# Shaping a minibinder against TusB

The target is the sulfurtransferase complex subunit TusB from Thalassotalea, and the binder is a 91-residue miniprotein.

Target sequence: MANLHIIRSSGFTHGKLQQCLATVIDDDAILLIDDGVYNLNHPELLKVIGSRPLFALEEHVIARGLTPSRSEVKYCDYNKFVALTLDADKVITWQ

Starting design: SEALIFVEGGVIIIEFPSKEERREFLLRALRALESGETEDEEFASQLRILIMLLAGAKDPNSPFDPTPDELMKDPAFRRFLAEQIRERLRQ

This is the structural model for those sequences.
Amino acid sequence: MANLHIIRSSGFTHGKLQQCLATVIDDDAILLIDDGVYNLNHPELLKVIGSRPLFALEEHVIARGLTPSRSEVKYCDYNKFVALTLDADKVITWQ
Amino acid sequence: SEALIFVEGGVIIIEFPSKEERREFLLRALRALESGETEDEEFASQLRILIMLLAGAKDPNSPFDPTPDELMKDPAFRRFLAEQIRERLRQ
Repeated sequence: MANLHIIRSSGFTHGKLQQCLATVIDDDAILLIDDGVYNLNHPELLKVIGSRPLFALEEHVIARGLTPSRSEVKYCDYNKFVALTLDADKVITWQ
Repeated sequence: SEALIFVEGGVIIIEFPSKEERREFLLRALRALESGETEDEEFASQLRILIMLLAGAKDPNSPFDPTPDELMKDPAFRRFLAEQIRERLRQ
């Protein structure tokens, strides 16, 4: 199982998205939670959208007034979030 | 080569060096969830960090996340996480 990168902050206000994107290798997955879901509108993520598995915690997307409508994104529930975390070889949080 | 679960600079890192070490950690976690007790302090610390990550994502807007200790006393959470672990161990 590849690495899982969990991003919890917005690239519009913090540098963690950019640091994460510079770190990902192979078929590492990215999972957006909390304010990290705002990255769904961030140009640096959009430039590479579709190039690797990209998840977003749907409840967090909806809670922030966003629409979970991007076909390139796998919107997941809390159960799936737990499963992804437990299945990964390595989890790195970007907070 | 054992599981590495720690916090550094506000970053949570969870690393299992092998499938065997993930399985061993998950089996120990399952025993802890079923009994309500942990075998040693190092494992208990690692389990708390994992639960802290899971708790932080549970409520999309909560300023009042439950602590790992509160979740370990919650039978519904223990059953939920034990079920998730059992599913992973079957794979």

All structures and effects on binding described here come from computation, and none has been measured.

The starting design meets TusB in two ways. Its second strand runs alongside the target's C-terminal strand, with binder I12, I14 and F16 forming backbone hydrogen bonds to target T93, V91 and D89. Its second and fourth helices rest against the target helix that carries Y78, F81, V82 and L86. Around these contacts, binder R22 and R88 form salt bridges with target D89 and D87, and binder P60 lies against target E59, H60 and A63.

Each round makes one edit to the reference, the best design so far, which at first is the starting design.

## Round 1: I14A

Binder I14, in the second strand, pairs its backbone with target V91 and rests its side chain on the same residue. With alanine here, predicted affinity is about the same, and the reference stays. A14 keeps the hydrogen bond but loses the side-chain contact, which suggests that the isoleucine's packing on V91 is dispensable.

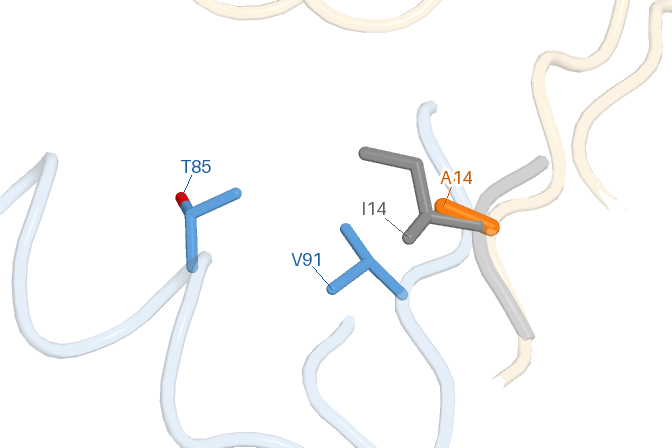
I14A near target T85 and V91, with the old side chain in gray, the new one in orange and target residues in blue. Throughout, dashed lines are the polar contacts of just the one model drawn; the text counts only contacts that most of the models share.

## Round 2: P60K

The binder's loop residue P60 lies against target E59, H60 and A63. Computed binding hardly moves when it becomes lysine, so proline is retained. K60 finds no lasting partner, even with the acidic E59 in this region. The proline's contacts probably contribute little.

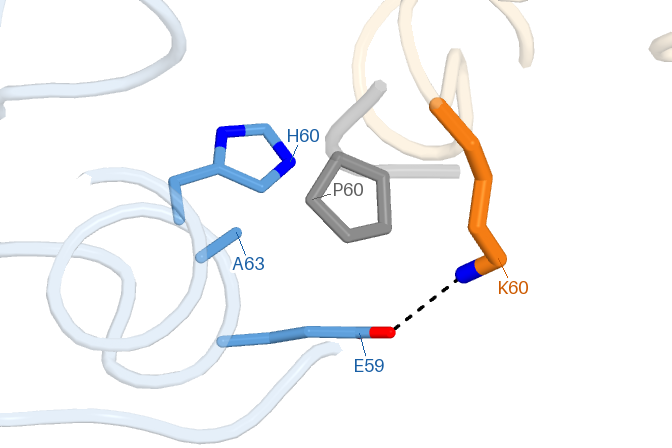
P60K with target E59, H60 and A63.

## Round 3: I13V

In the binder's pairing strand, I13 only grazes target K90 and V91. The valine variant is predicted to bind about as tightly and is set aside. V13 makes the same faint contacts. Both residues are β-branched and suit a strand, so the loss of one methylene group presumably disturbs little.

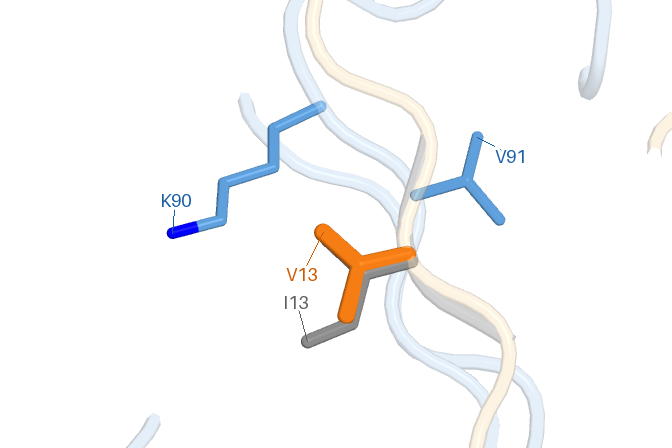
I13V beside target K90 and V91.

## Round 4: E15Q

Binder E15, further along the strand, leans on target K90. Replacing it with glutamine leaves predicted affinity essentially unchanged, and the reference stands. Q15 leans on K90 in the same way. The glutamate formed no salt bridge with this lysine, which may explain why a neutral residue of similar shape serves equally well.

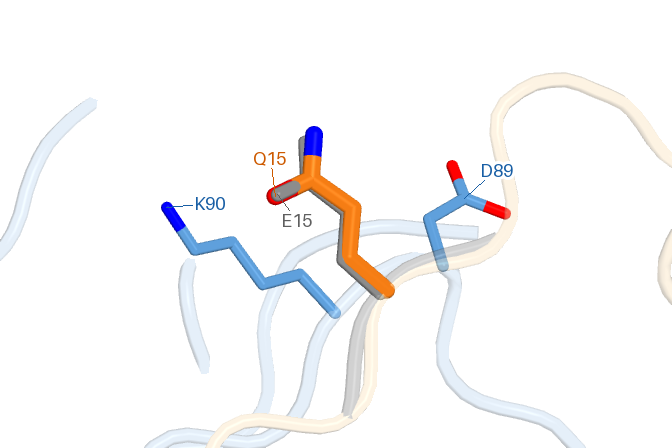
E15Q with target D89 and K90.

## Round 5: F77Y

F77, on the binder's fourth helix, lightly brushes target Y78. By the model, the tyrosine variant is about as likely to bind, and it is not carried forward. The added hydroxyl does form a hydrogen bond to Y78. Such a bond may simply replace one that each partner could make with water, giving little net benefit.

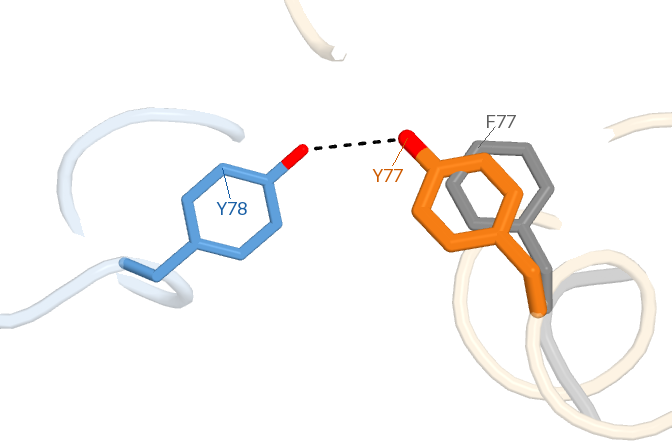
F77Y next to target Y78.

## Round 6: L54A

Binder L54, on the second helix, sets its side chain against target F81 and V82, while its backbone hydrogen-bonds to Y78. With alanine in its place, computed binding goes down sharply, and leucine stays.

A54 preserves the hydrogen bond but loses both nonpolar contacts. The strand contacts also rearrange, with binder I12 losing its packing on target T93 and binder V11 meeting target W94. The likely cause is that a methyl group cannot cover the hydrophobic patch that leucine fills, leaving the helices poorly seated.

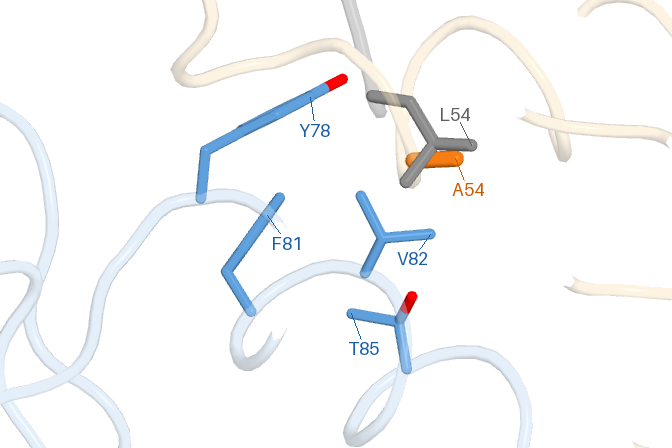
L54A among target Y78, F81, V82 and T85.

## Round 7: R22E

From the binder's first helix, R22 forms a salt bridge with target D89 and hydrogen bonds to the backbone of D87 and A88. The glutamate variant is predicted to bind more weakly and is dropped.

E22 makes only a glancing contact with target L86, and the backbone pairing between binder F16 and target D89 disappears too. Arginine can donate hydrogen bonds to carbonyls and carboxylates, whereas glutamate brings another negative charge to an acidic stretch. That mismatch probably loosens this end of the paired strands.

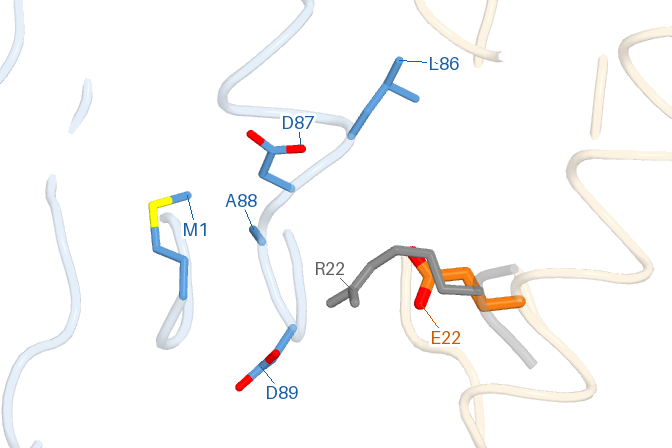
R22E with target L86, D87, A88 and D89.

## Round 8: F80S

Binder F80, on the fourth helix, covers parts of target Y78, N79 and V82. Changing it to serine has no appreciable effect on predicted affinity, so the reference is unchanged. S80 has no persistent contact with the target. The contacts do not explain why this ring can be spared when L54, which also touches V82, matters so much.

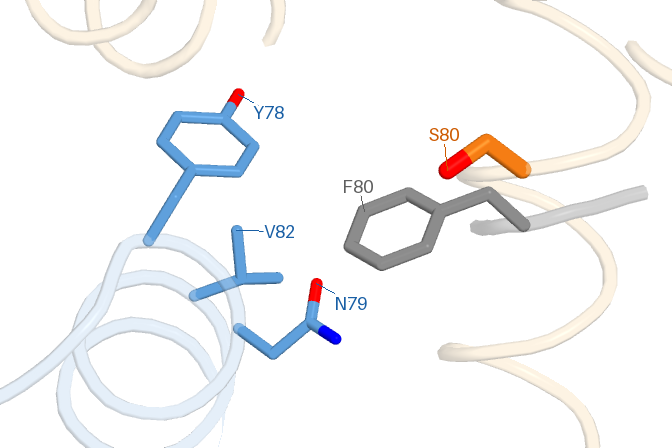
F80S with target Y78, N79 and V82.

## Round 9: Q84M

One helical turn further on, binder Q84 rests on target V82. With methionine here, predicted affinity increases, and Q84M becomes the new reference.

M84 keeps the contact with V82 and extends it to target A83, although binder L50 loses its packing on target L86. Methionine is about as long and flexible as glutamine but has no polar amide. It likely suits these two nonpolar residues because it can cover them without burying groups that need hydrogen-bond partners.

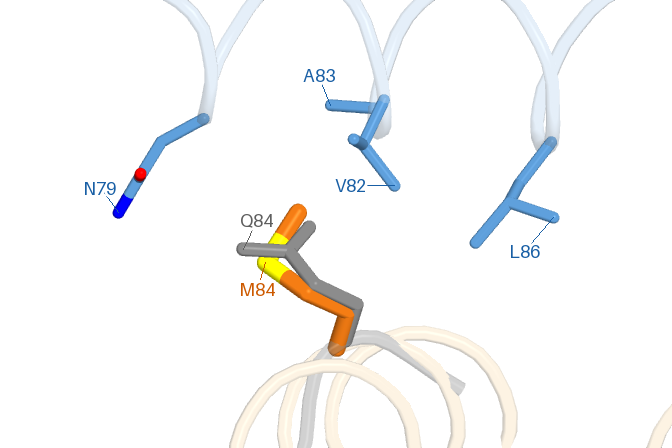
Q84M with target N79, V82, A83 and L86.

## Round 10: I14F

Binder I14, which pairs with and rests on target V91, now becomes phenylalanine in the design carrying M84. This variant is predicted to bind more tightly and takes over as the reference.

F14 keeps the backbone bond to V91 but shows no steady side-chain packing on the target. The new contacts lie elsewhere: binder G9 hydrogen-bonds to target K16, binder G10 pairs with the backbone of target Q95, and binder V11 meets target W94. Binder L53, meanwhile, loses touch with target I6 and F81.

Since alanine at position 14 made little difference, the ring may act indirectly by changing how the strand sits. The same three new contacts also appeared with L54A, however, so they cannot alone account for the gain.

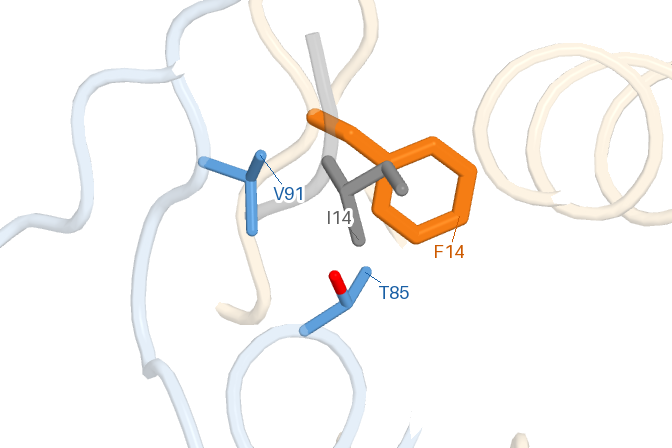
I14F near target T85 and V91.

## Round 11: L50Y

In the current reference, L50 on the binder's second helix only skims target T85 and L86. Tyrosine leaves computed binding roughly level and is not adopted. Y50 packs against both residues and hydrogen-bonds to T85. However, binder L54 loses its own contact with T85, and a salt bridge between binder D65 and target R8 is lost. The gains and losses may cancel.

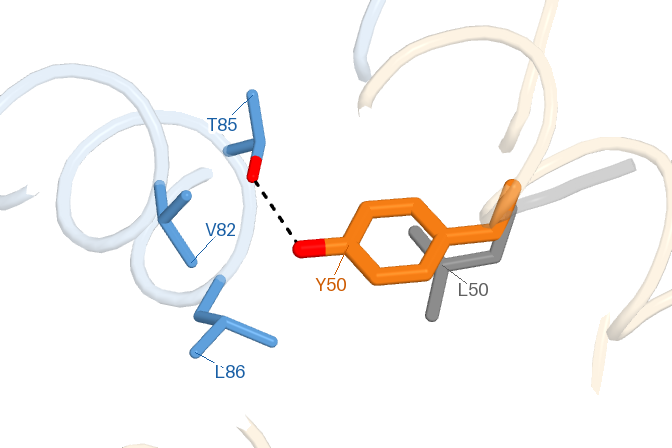
L50Y with target V82, T85 and L86.

## Round 12: G56A

Binder G56, in the second helix, makes a backbone hydrogen bond to target R8. The alanine variant is neither more nor less likely to bind, by the model, and glycine remains. A56 lacks that bond and sits loosely by target R8, I33 and D34. Alanine's greater preference for helices might offset the loss, or the bond may be worth little.

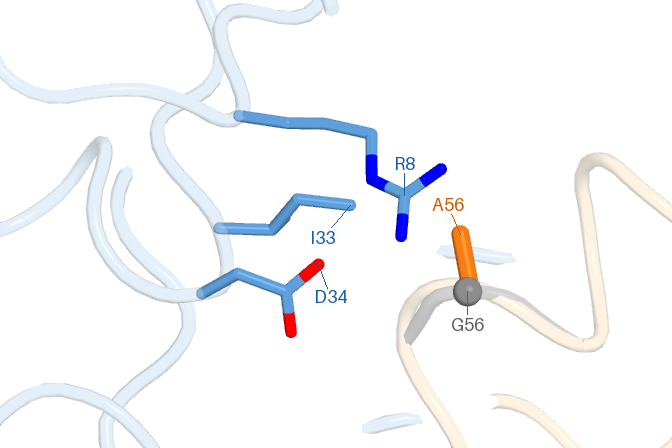
G56A near target R8, I33 and D34.

## Round 13: I12Y

Binder I12 pairs its backbone with target T93 and, in this reference, packs against the terminal Q95. Predicted affinity decreases when it becomes tyrosine, so isoleucine is kept. Y12 makes both of the same contacts, which leaves the decline unexplained. One possibility is that a compact, branched side chain fits here more easily than a long polar ring.

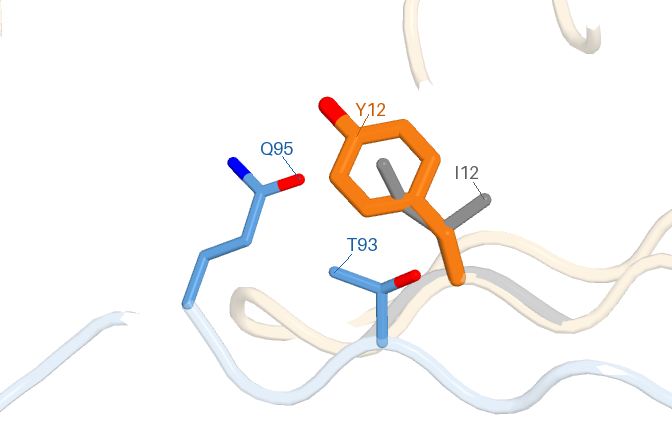
I12Y with target T93 and Q95.

## Round 14: K58L

K58, on the binder's second helix, lies against target Y78. With leucine, the design is predicted to bind much as before, and the reference holds. L58 also lies against Y78. The contact probably uses the hydrocarbon portion of lysine, which leucine can replace without adding much.

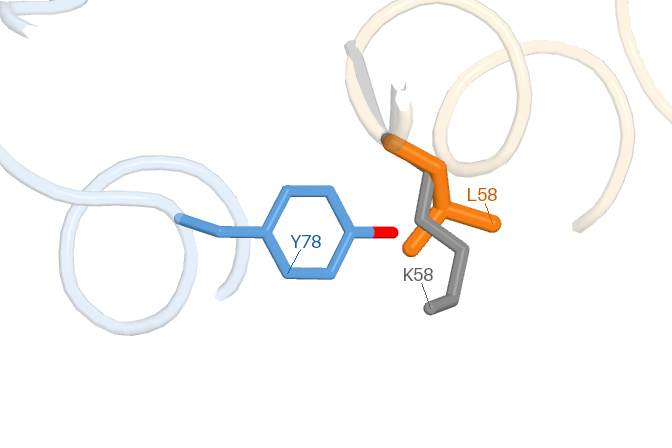
K58L beside target Y78.

## Round 15: D59L

In the loop that follows, binder D59 has only marginal contact with target H60. Computed binding stays about level with leucine, and the edit is left behind. L59 hydrogen-bonds to H60 through its backbone, and binder P60 regains contact with target A63. Neither contact involves the leucine side chain, which appears to find no useful surface.

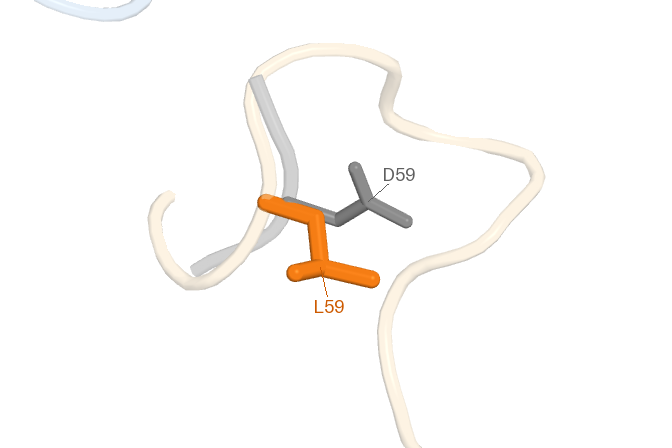
D59L, with no target residue close enough to be drawn.

## Round 16: L54F

Binder L54 now packs against target V82 and T85 and still hydrogen-bonds to Y78 through its backbone. The phenylalanine variant is predicted to bind more weakly, and leucine again stays.

F54 touches more of the target, reaching F81, V82, T85 and L86. Yet binder A57 loses contact with target Y78, and the salt bridge from binder D65 to target R8 disappears. Taken with L54A, this suggests a site with a preferred size: alanine underfills it, while a rigid ring may displace its neighbors.

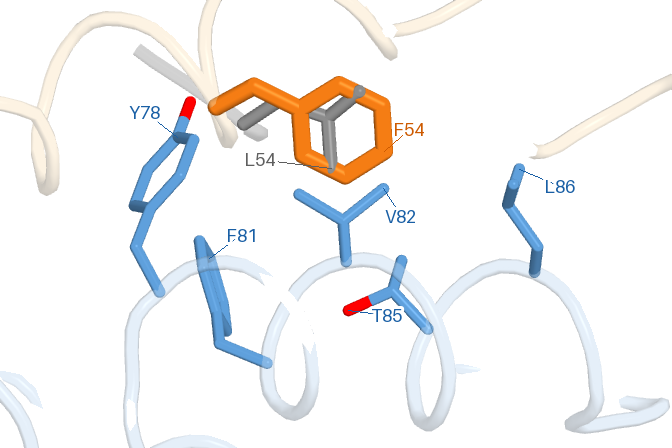
L54F among target Y78, F81, V82, T85 and L86.

## Round 17: K58H

Binder K58, still resting on target Y78, is changed to histidine. Predicted affinity shows no clear change, so lysine remains. H58 keeps the contact with Y78. Lysine, leucine and histidine all fare alike, suggesting that this contact tolerates quite different chemistry.

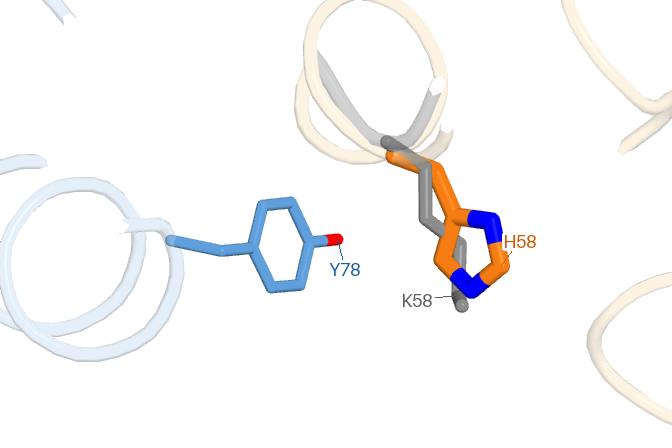
K58H beside target Y78.

## The design with Q84M and I14F

The best design overall is the reference established in round 10, which carries Q84M and I14F. It is predicted to bind much more tightly than the starting design, and its interface is modelled with confidence.

Final design: SEALIFVEGGVIIFEFPSKEERREFLLRALRALESGETEDEEFASQLRILIMLLAGAKDPNSPFDPTPDELMKDPAFRRFLAEMIRERLRQ

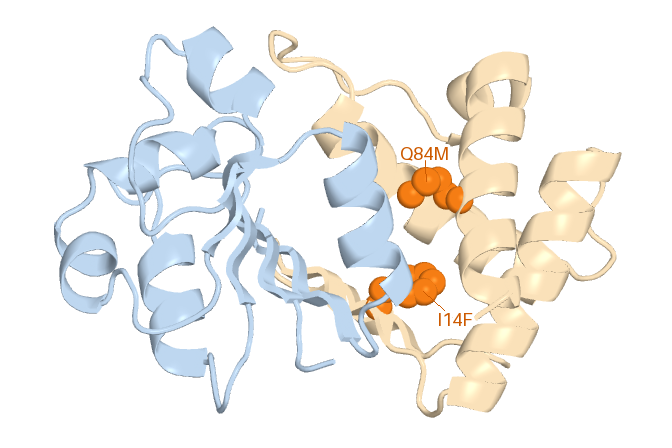
The final complex, with the target in pale blue, the binder in pale orange and the side chains changed by I14F and Q84M as orange spheres.

## What TusB wants from a binder

The predictions favor a binder that pairs a strand with the target's D89 to Q95 segment and covers the neighboring helix with well-fitted nonpolar side chains. In the strand, binder positions 12, 14 and 16 supply backbone hydrogen bonds. Isoleucine is preferred to tyrosine at 12, while phenylalanine is preferred to isoleucine at 14, perhaps for indirect reasons.

On the helical face, binder position 54 is the most sensitive of those tested and favors leucine against target V82 and T85. Position 84 favors methionine over glutamine for covering target V82 and A83. Near the target's acidic D87 and D89, arginine is favored at binder position 22, although in the final model it bonds to the backbone of target L86 and packs on D87, without its original salt bridge.

Binder positions 13, 15, 50, 56, 58, 59, 60, 77 and 80 tolerate the edits tried, and an extra hydrogen bond at 50, 59 or 77 brings no predicted gain. The changes to avoid, by the model, are shrinking L54 to alanine or enlarging it to phenylalanine, placing tyrosine at 12, and reversing the charge at 22.